Shaping a nanobody against an Enterococcus PepSY domain-containing protein

A histidine on a helix marks one edge of the site considered here, on a PepSY domain-containing protein from Enterococcus. Beside it, isoleucines, lysines and small polar residues spread across the helix and neighbouring loops. The binder is a 114-residue nanobody. All structures and binding effects described here are computed rather than measured.

Target sequence: MKRILIGLALLIIFGHTTVGHTASFMNSKKISISVEEAVSIFQTEYPNTDITSLELDRSFGKYYYEIEGVDDSIEYKLTIDAKNKKVKNKEQELLDVEDQGSEQKKIDFSTIISTKQASKIAINHIGKGKTTDWKLDKNLSTTYWEVTVKKIGKTSKVSIDAISGKVLAVEEDD

Starting nanobody: DVQLQESGGGLVQAGGSLRLSCAASGSILNLIMLGWWRQAPGKEREFVARIDTDGDTALADSVKGRFTISIDSAENTLALQMNRLKPEDTAVYYCFAVNGGDYWGQGTQVTVSS

Backbone model:
């Protein structure tokens, strides 16, 4: 039987060399790939899965994407270096045969705000700070970003509706 | 505090076009993101389109290729161009904006007759 590849539109068209965007790349020294690129890497590795969570966080001074996805029987976890795109770790675990529906936890990345947008919303809501960690997850029908914002003496986690940008909750540690 | 006012809704035949507009009380350039949601009778509110102030856009799959979102900074308005309208596009359309808090317009009715 012939497999029909669903064509991914690879848009690797000319690199942008505009120097005027160099200032916007200051955070990219540690994070060079986007959520979209990380998702694409996961989908290339596991093409018949539904992504259920994504996290961008720091470990020993480096940033990693950790992406989880499921098929009918297996949960897959991929760890991707956010600077050089290399896959650092692959894990898989058998799901229970009971359905607990991946469709209910599947994230639709075409409607999700970026980590840049989520960071701006979080900082603007609490007034100041630096964003350090981003977790994308789905609870019931709500897809949300949990953004970690650090300032002197405080860490805040701001939960943001990933489609609307509405702030859902703020948790602070003094 | 940002106040949002929609205009441009109405009745149109299937296949037709409408242009919605949203006026903001403060400068749109001070917002993080603007967009449109819609709610059909008996259904939950659903995302239609958004644009950030850098010009990056996203559209729902159901309207991709038919709707275009834009900002006119000179007029301080957000627009939604809706082409090839279908009866399932019938809904109240809400302008929204985000700047650490969220702001919503009162909505404008769009009715697409078959």
């Amino acid at each position: 039987m012939k497999r029909i590849l669903i064509g991914l539109a690879l848009l690797i068209i000319f690199g942008h060399t505009t120097v005027g965007h160099t200032a916007s790349f200051m955070n990219s020294k540690k994070i060079s790939i986007s959520v979209e690129e990380a998702v694409s890497i996961f989908q290339t590795e596991y093409p018949n899965t539904d992504i259920t969570s994504l996290e961008l966080d720091r470990s020993f001074g480096k940033y990693y994407y950790e992406i989880e996805g499921v098929d009918d029987s297996i949960e897959y976890k991929l760890t991707i270096d956010a600077k050089n795109k290399k896959v650092k770790n692959k894990e898989q675990e058998l799901l229970d045969v009971e359905d607990q529906g991946s469709e209910q936890k599947k994230i639709d990345f075409s409607t999700i705000i970026s980590t840049k947008q989520a960071s701006k919303i979080a900082i603007n809501h609490i007034g100041k700070g630096k964003t350090t960690d981003w977790k994308l997850d789905k609870n019931l029908s709500t897809t949300y970003w949990e953004v970690t914002v650090k300032k002197i003496g405080k860490t805040s986690k701001v939960s943001i509706d990933a489609i609307s940008g509405k702030v859902l909750a703020v948790e602070e540690d003094d | 505090d940002v106040q949002l006012q929609e205009s441009g809704g109405g009745l149109v035949q299937a296949g037709g076009s409408l242009r919605l507009s949203c006026a903001a009380s403060g400068s749109i350039l001070n917002l993080i993101m603007l967009g449109w949601w819609r709610q059909a009778p008996g259904k939950e509110r659903e995302f239609v389109a958004r644009i950030d102030t850098d010009g990056d856009t996203a559209l729902a799959d159901s309207v991709k290729g038919r709707f275009t979102i834009s900002i006119d900074s000179a007029e301080n308005t957000l627009a939604l161009q809706m082409n090839r309208l279908k009866p399932e596009d019938t809904a109240v359309y809400y302008c929204f904006a985000v700047n650490g808090g969220d702001y919503w317009g009162q909505g404008t009715q769009v009715t697409v007759s078959s």

Numbering runs sequentially along each chain and follows no antibody scheme. Each candidate is made from, and compared with, the working design, meaning the best design so far.

The first candidate is G100A, in the binder's CDR3, where the backbone of Gly100 hydrogen-bonds to target His125. For this binder, the substitution is predicted to hinder binding severely. No reliable pose emerges, but glycine may permit a backbone shape or close approach that even a methyl group disturbs.

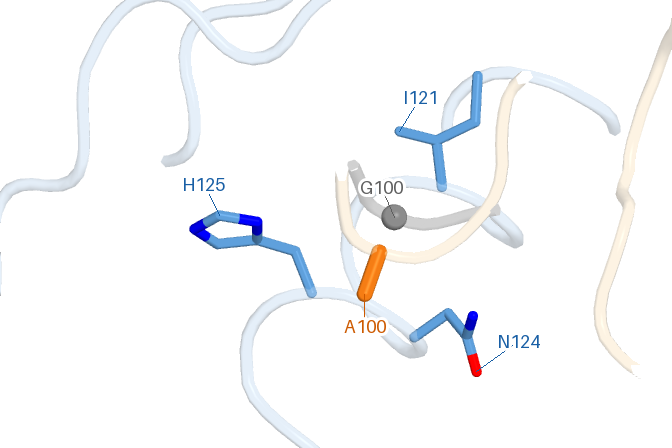
G100A is laid onto the earlier pose, with the old residue in gray, the new side chain in orange and target Ile121, Asn124 and His125 in blue. The close-ups each come from a single predicted structure, whose polar contacts are dashed; some don't hold up in repeat predictions, and the text doesn't count them.

M33K replaces a CDR1 methionine that rests against target Ile113. The variant's affinity is estimated to be lower than that of the working design. Its placement is uncertain, though a charged amine is plausibly a poor partner for a hydrophobic isoleucine.

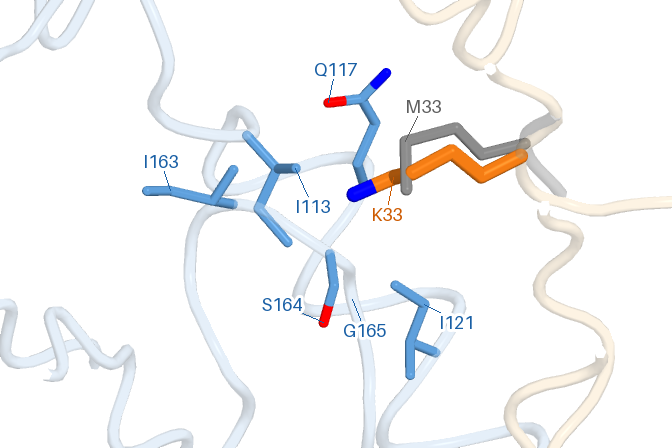
M33K is overlaid on the earlier pose near target Ile113, Gln117, Ile121 and Ile163.

D102Q alters a CDR3 aspartate lying against target Lys166. The variant is expected to engage the target less strongly than the working design does. Its contacts cannot be assigned with confidence, but losing a negative charge beside lysine is a likely cost.

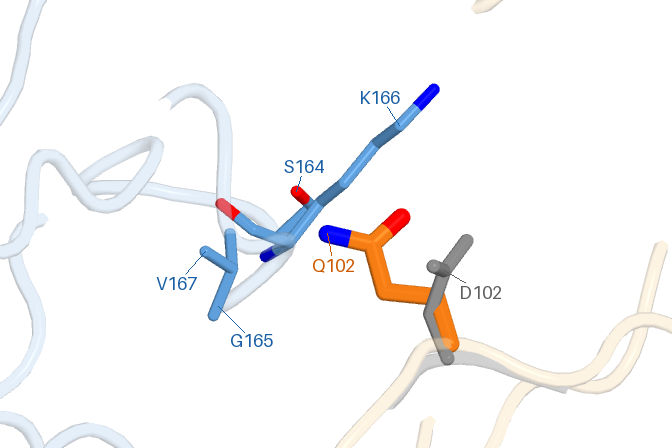
D102Q is overlaid on the earlier pose beside target Ser164 through Val167.

N99R changes a CDR3 asparagine that hydrogen-bonds to target Asn124 through both backbone and side chain. The computed verdict is that it strongly destabilizes binding. No dependable pose is found; the long, charged arginine may be unable to reproduce the compact pairing of two amides.

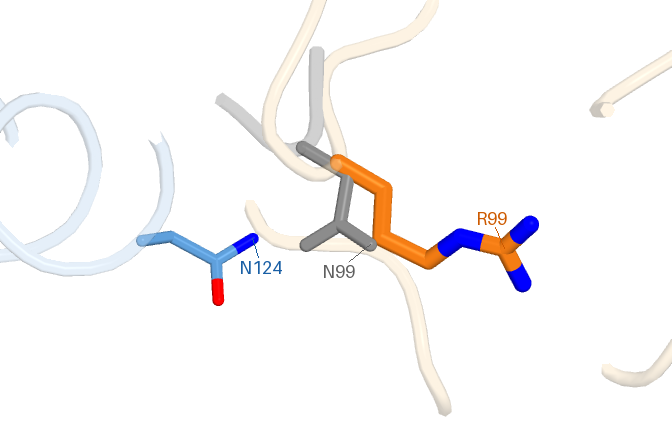
N99R is overlaid on the earlier pose beside target Asn124.

V98M replaces the CDR3 valine nestled against target Ile121 and Gly165. The substitution is predicted to hinder binding greatly. The complex cannot be modelled confidently, and one possibility is that methionine is too long for a space suited to a short, branched side chain.

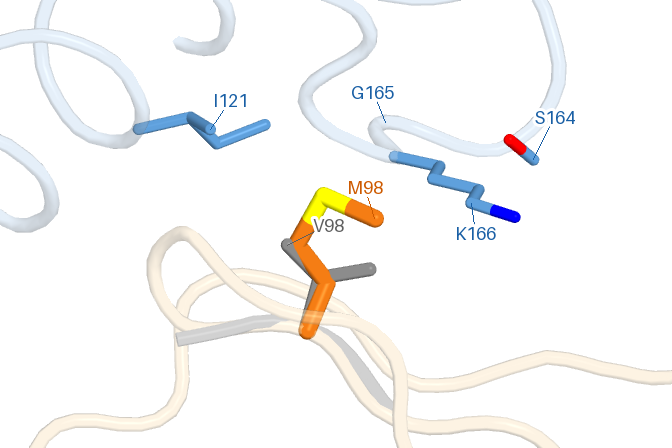
V98M is overlaid on the earlier pose among target Ile121, Ser164, Gly165 and Lys166.

F96Y adds a hydroxyl to the CDR3 ring that lies against target Ser164. Affinity is estimated to be much higher than that of the working design, and Tyr96 is carried forward. The ring still meets Ser164, while binder Met33 gains contact with target Gln117. The hydroxyl may suit the polar surroundings of the serine, but no new hydrogen bond appears, so the contacts do not fully explain the gain.

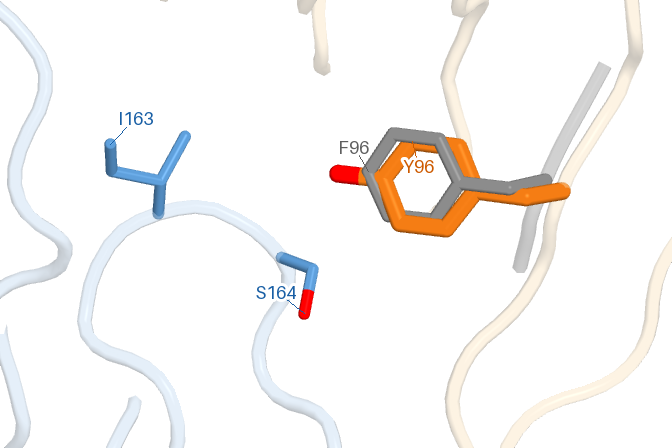
F96Y is shown with target Ile163 and Ser164.

N99Y changes binder Asn99, which in the new working design only grazes target Asn124. The variant is expected to engage the target far less strongly. Tyrosine settles against Asn124, but binder Met33 loses its contact with target Gln117. Together with the arginine result, this suggests that bulk here disturbs the wider fit, even when it adds local contact.

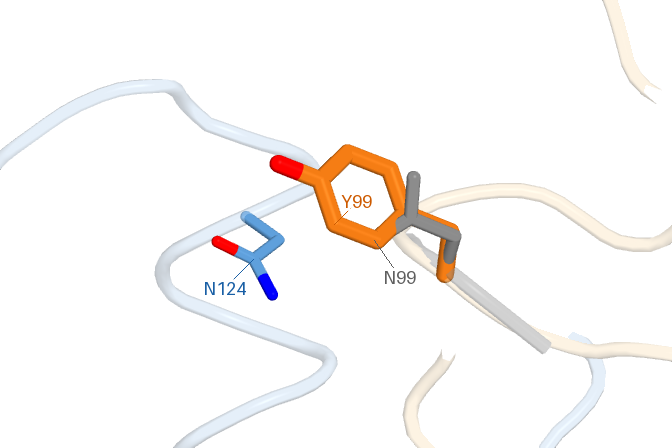
N99Y is shown with target Asn124.

D102Q is now tried alongside Tyr96, with binder Asp102 still resting on target Lys166. It is computed to destabilize binding. Glutamine keeps that contact and hydrogen-bonds to the backbone of target Ser164. However, binder Arg50 loses a hydrogen bond to the backbone of target Ile163, and binder Val98 parts from target Gly165. The new bond apparently cannot repay these losses and the missing charge.

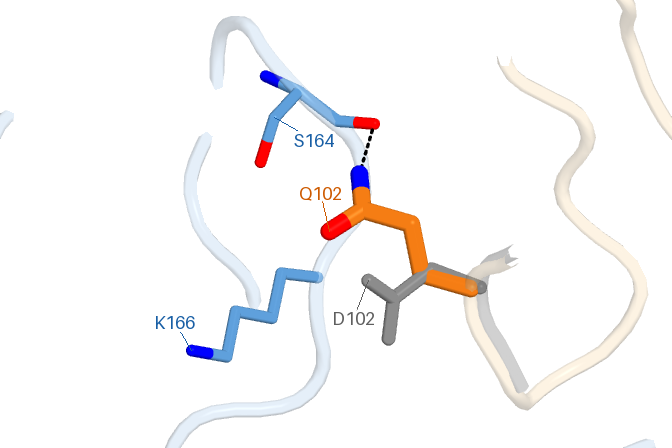
D102Q is shown with target Ser164 and Lys166, the old binder overlaid on the new pose.

G100A is also tried in this background, where the glycine backbone still bonds to target His125. It is predicted to hinder binding severely. Alanine only brushes target Asn124 and His125, the nanobody shifts, and binder Val98 loses touch with target Gly165. A small local change seems to alter how the whole loop sits.

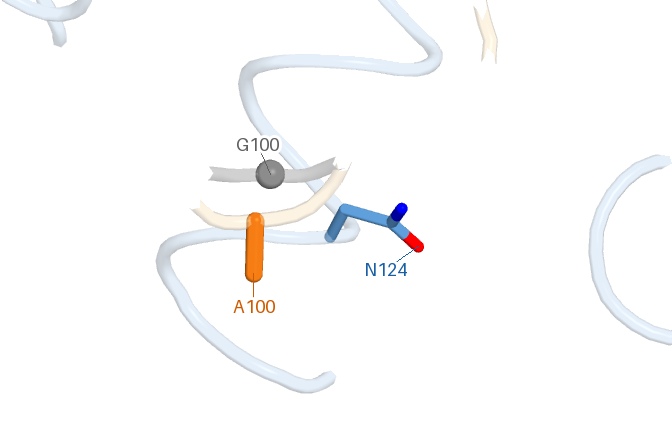
G100A is shown with target Asn124, the old binder overlaid on the new pose.

L59H replaces a CDR2 leucine in marginal contact with target Thr111. Estimated affinity is lower than that of the working design. Histidine makes no persistent contact with the target. So small a change in contacts explains little, although leucine may help support neighbouring binder side chains.

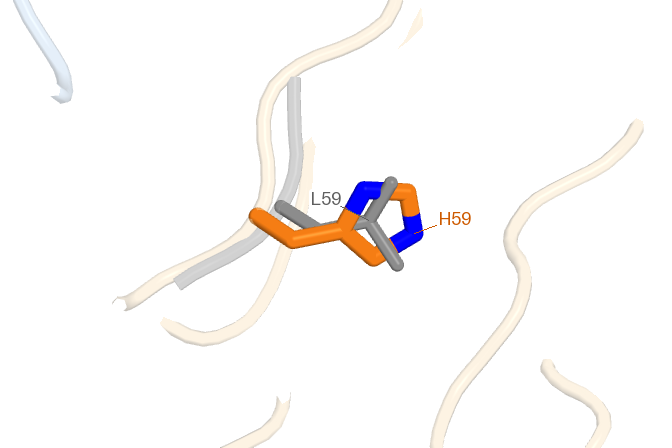
L59H is shown with no target residue near enough to draw.

Y96W enlarges the CDR3 ring that sits against target Ser164. The variant is expected to engage the target far less strongly than the working design does. Tryptophan reaches both Ser164 and Lys166, but the binder moves. Its Ile32, Met33 and Trp37 lose contact with target Asn124, Gln117 and Ile163, respectively. Meanwhile, binder Leu29 meets target Ile13, and binder Leu31 and Leu34 meet target Phe14, outside the original site. The double ring is probably too large to fit without displacing the rest of the interface.

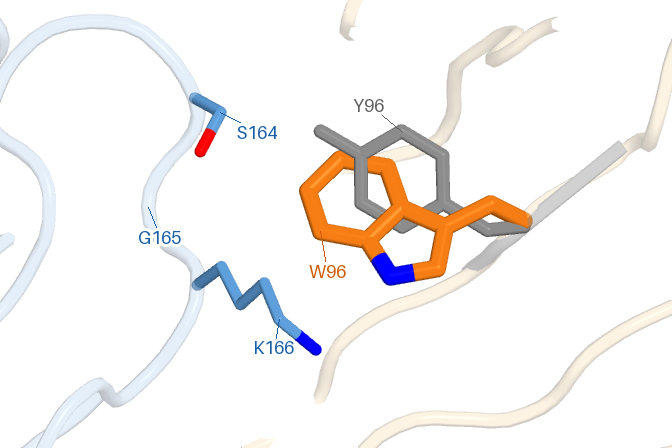
Y96W is shown with target Ser164, Gly165 and Lys166, the old binder overlaid on the new pose.

D102H puts an imidazole ring in place of the binder's carboxylate next to target Lys166. The prediction is a large destabilization of binding, with no trustworthy pose. Both histidine and glutamine remove the negative charge and add size, so either property could underlie the preference for aspartate.

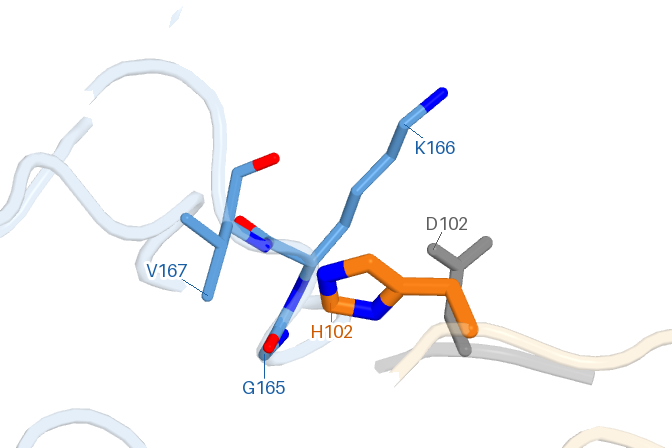
D102H is overlaid on the earlier pose near target Gly165, Lys166 and Val167.

G100H introduces a ring at the CDR3 glycine whose backbone bonds to target His125. For this binder, it is predicted to hinder binding greatly. The bound arrangement is unresolved, but a position that cannot accommodate alanine presumably has no room for histidine.

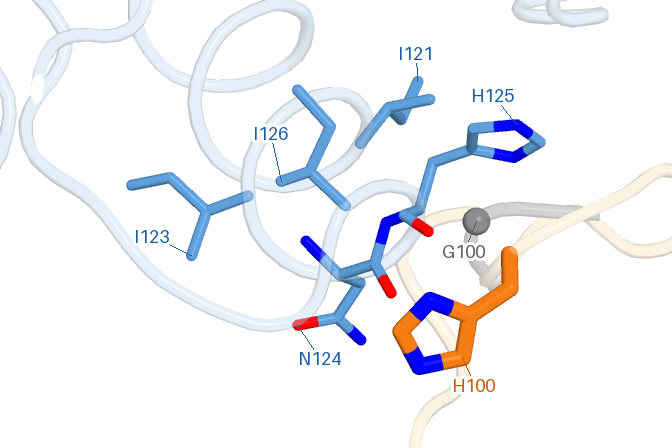
G100H is overlaid on the earlier pose near target Ile121 and Ile123 through Ile126.

G100P exchanges the same glycine, the partner of target His125, for the most constrained amino acid. Affinity is estimated to be far below that of the working design, and no reliable pose results. Proline restricts the backbone and removes its amide hydrogen, either of which could disrupt the approach to His125.

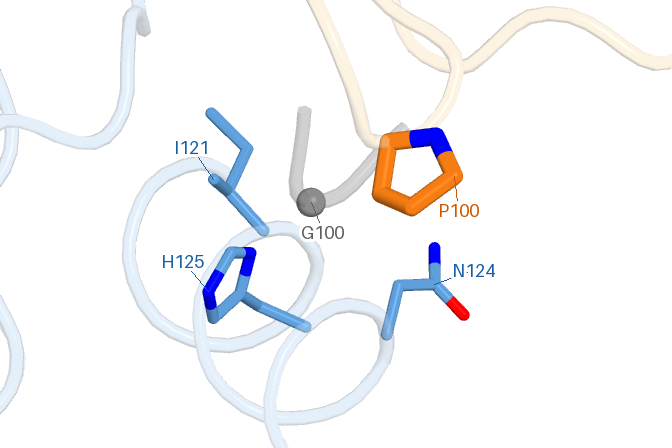
G100P is shown with target Ile121, Asn124 and His125.

M33H replaces the CDR1 methionine, which now touches both Ile113 and Gln117 of the target. The variant is expected to engage the target much less strongly than the working design does. Its contacts remain uncertain. Taken with lysine, histidine suggests that this position needs a side chain that is nonpolar as well as flexible.

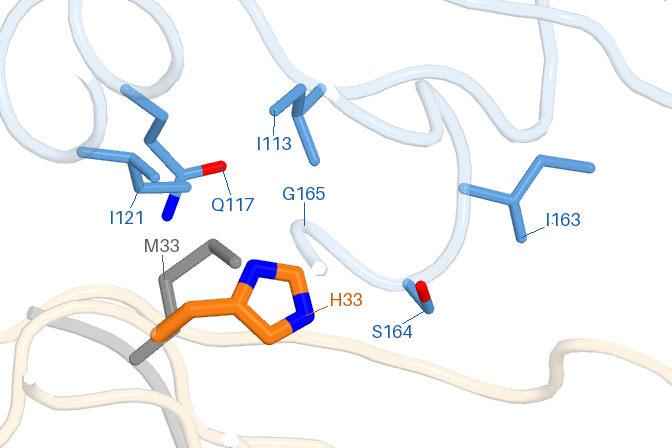
M33H is shown near target Ile113, Gln117, Ile121 and Ile163.

I32V trims one carbon from a CDR1 side chain lying against target Lys120, Ile121 and Asn124. It is computed to stabilize binding, and the candidate becomes the working design. Valine retains the contacts with Lys120 and Ile121 but no longer leans on Asn124. The shorter side chain may leave that asparagine better placed for binder Asn99, which hydrogen-bonds to it in this model.

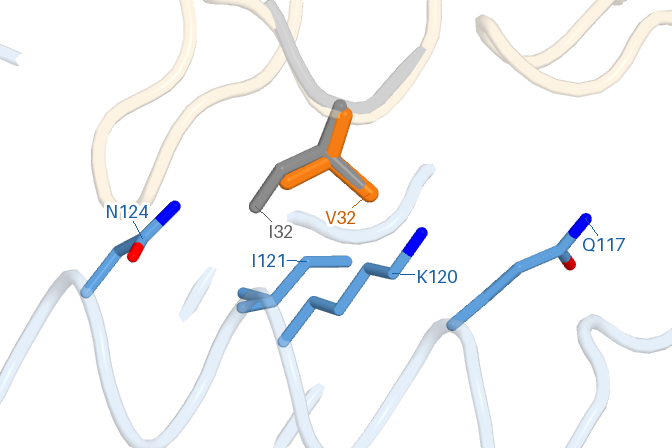
I32V is shown with target Gln117, Lys120, Ile121 and Asn124, the old binder overlaid on the new pose.

The best design overall is I32V/F96Y. It is predicted to bind far better than the starting nanobody, and its interface is modelled with confidence.

Final nanobody: DVQLQESGGGLVQAGGSLRLSCAASGSILNLVMLGWWRQAPGKEREFVARIDTDGDTALADSVKGRFTISIDSAENTLALQMNRLKPEDTAVYYCYAVNGGDYWGQGTQVTVSS

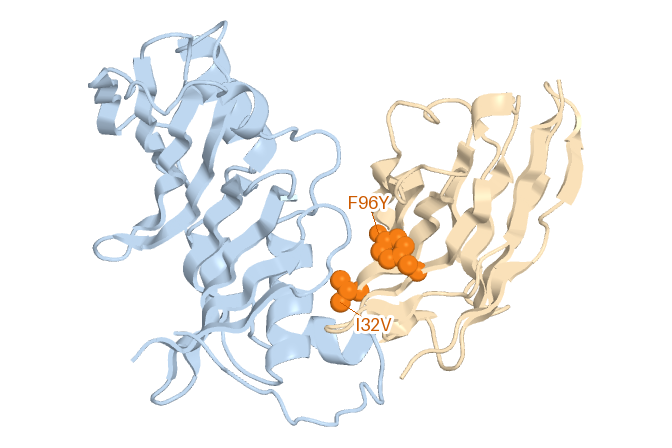
The whole complex shows the target in pale blue and the binder in pale orange, with the I32V/F96Y side chains as orange spheres.

Against this target, the predictions favor a hydrophobic contact surface supported by polar bonds. Binder Trp37 covers target Ile163 and Ser164, and binder Phe47 meets target Thr111 and Ile163. In CDR2, Arg50 bonds to the target backbone at Thr111 and Ile112, Asp52 bonds to target Gln117, and Asp54 forms salt bridges with target Lys116 and Lys120. None of these binder positions is varied here, so their importance is inferred from the modelled structure alone.

Among the varied positions, the predictions favor closely sized nonpolar side chains facing the target's isoleucines: valines at binder positions 32 and 98 against Ile121, and methionine at 33 against Ile113. Leucine is also preferred to histidine at 59. In CDR3, they favor tyrosine at 96 against target Ser164, a compact amide at 99 for Asn124, glycine at 100 for His125, and a short acidic side chain at 102 beside Lys166. The changes to avoid are polar or charged replacements at 33, a ring as large as tryptophan's at 96, added bulk from 98 through 100, and larger, uncharged residues at 102.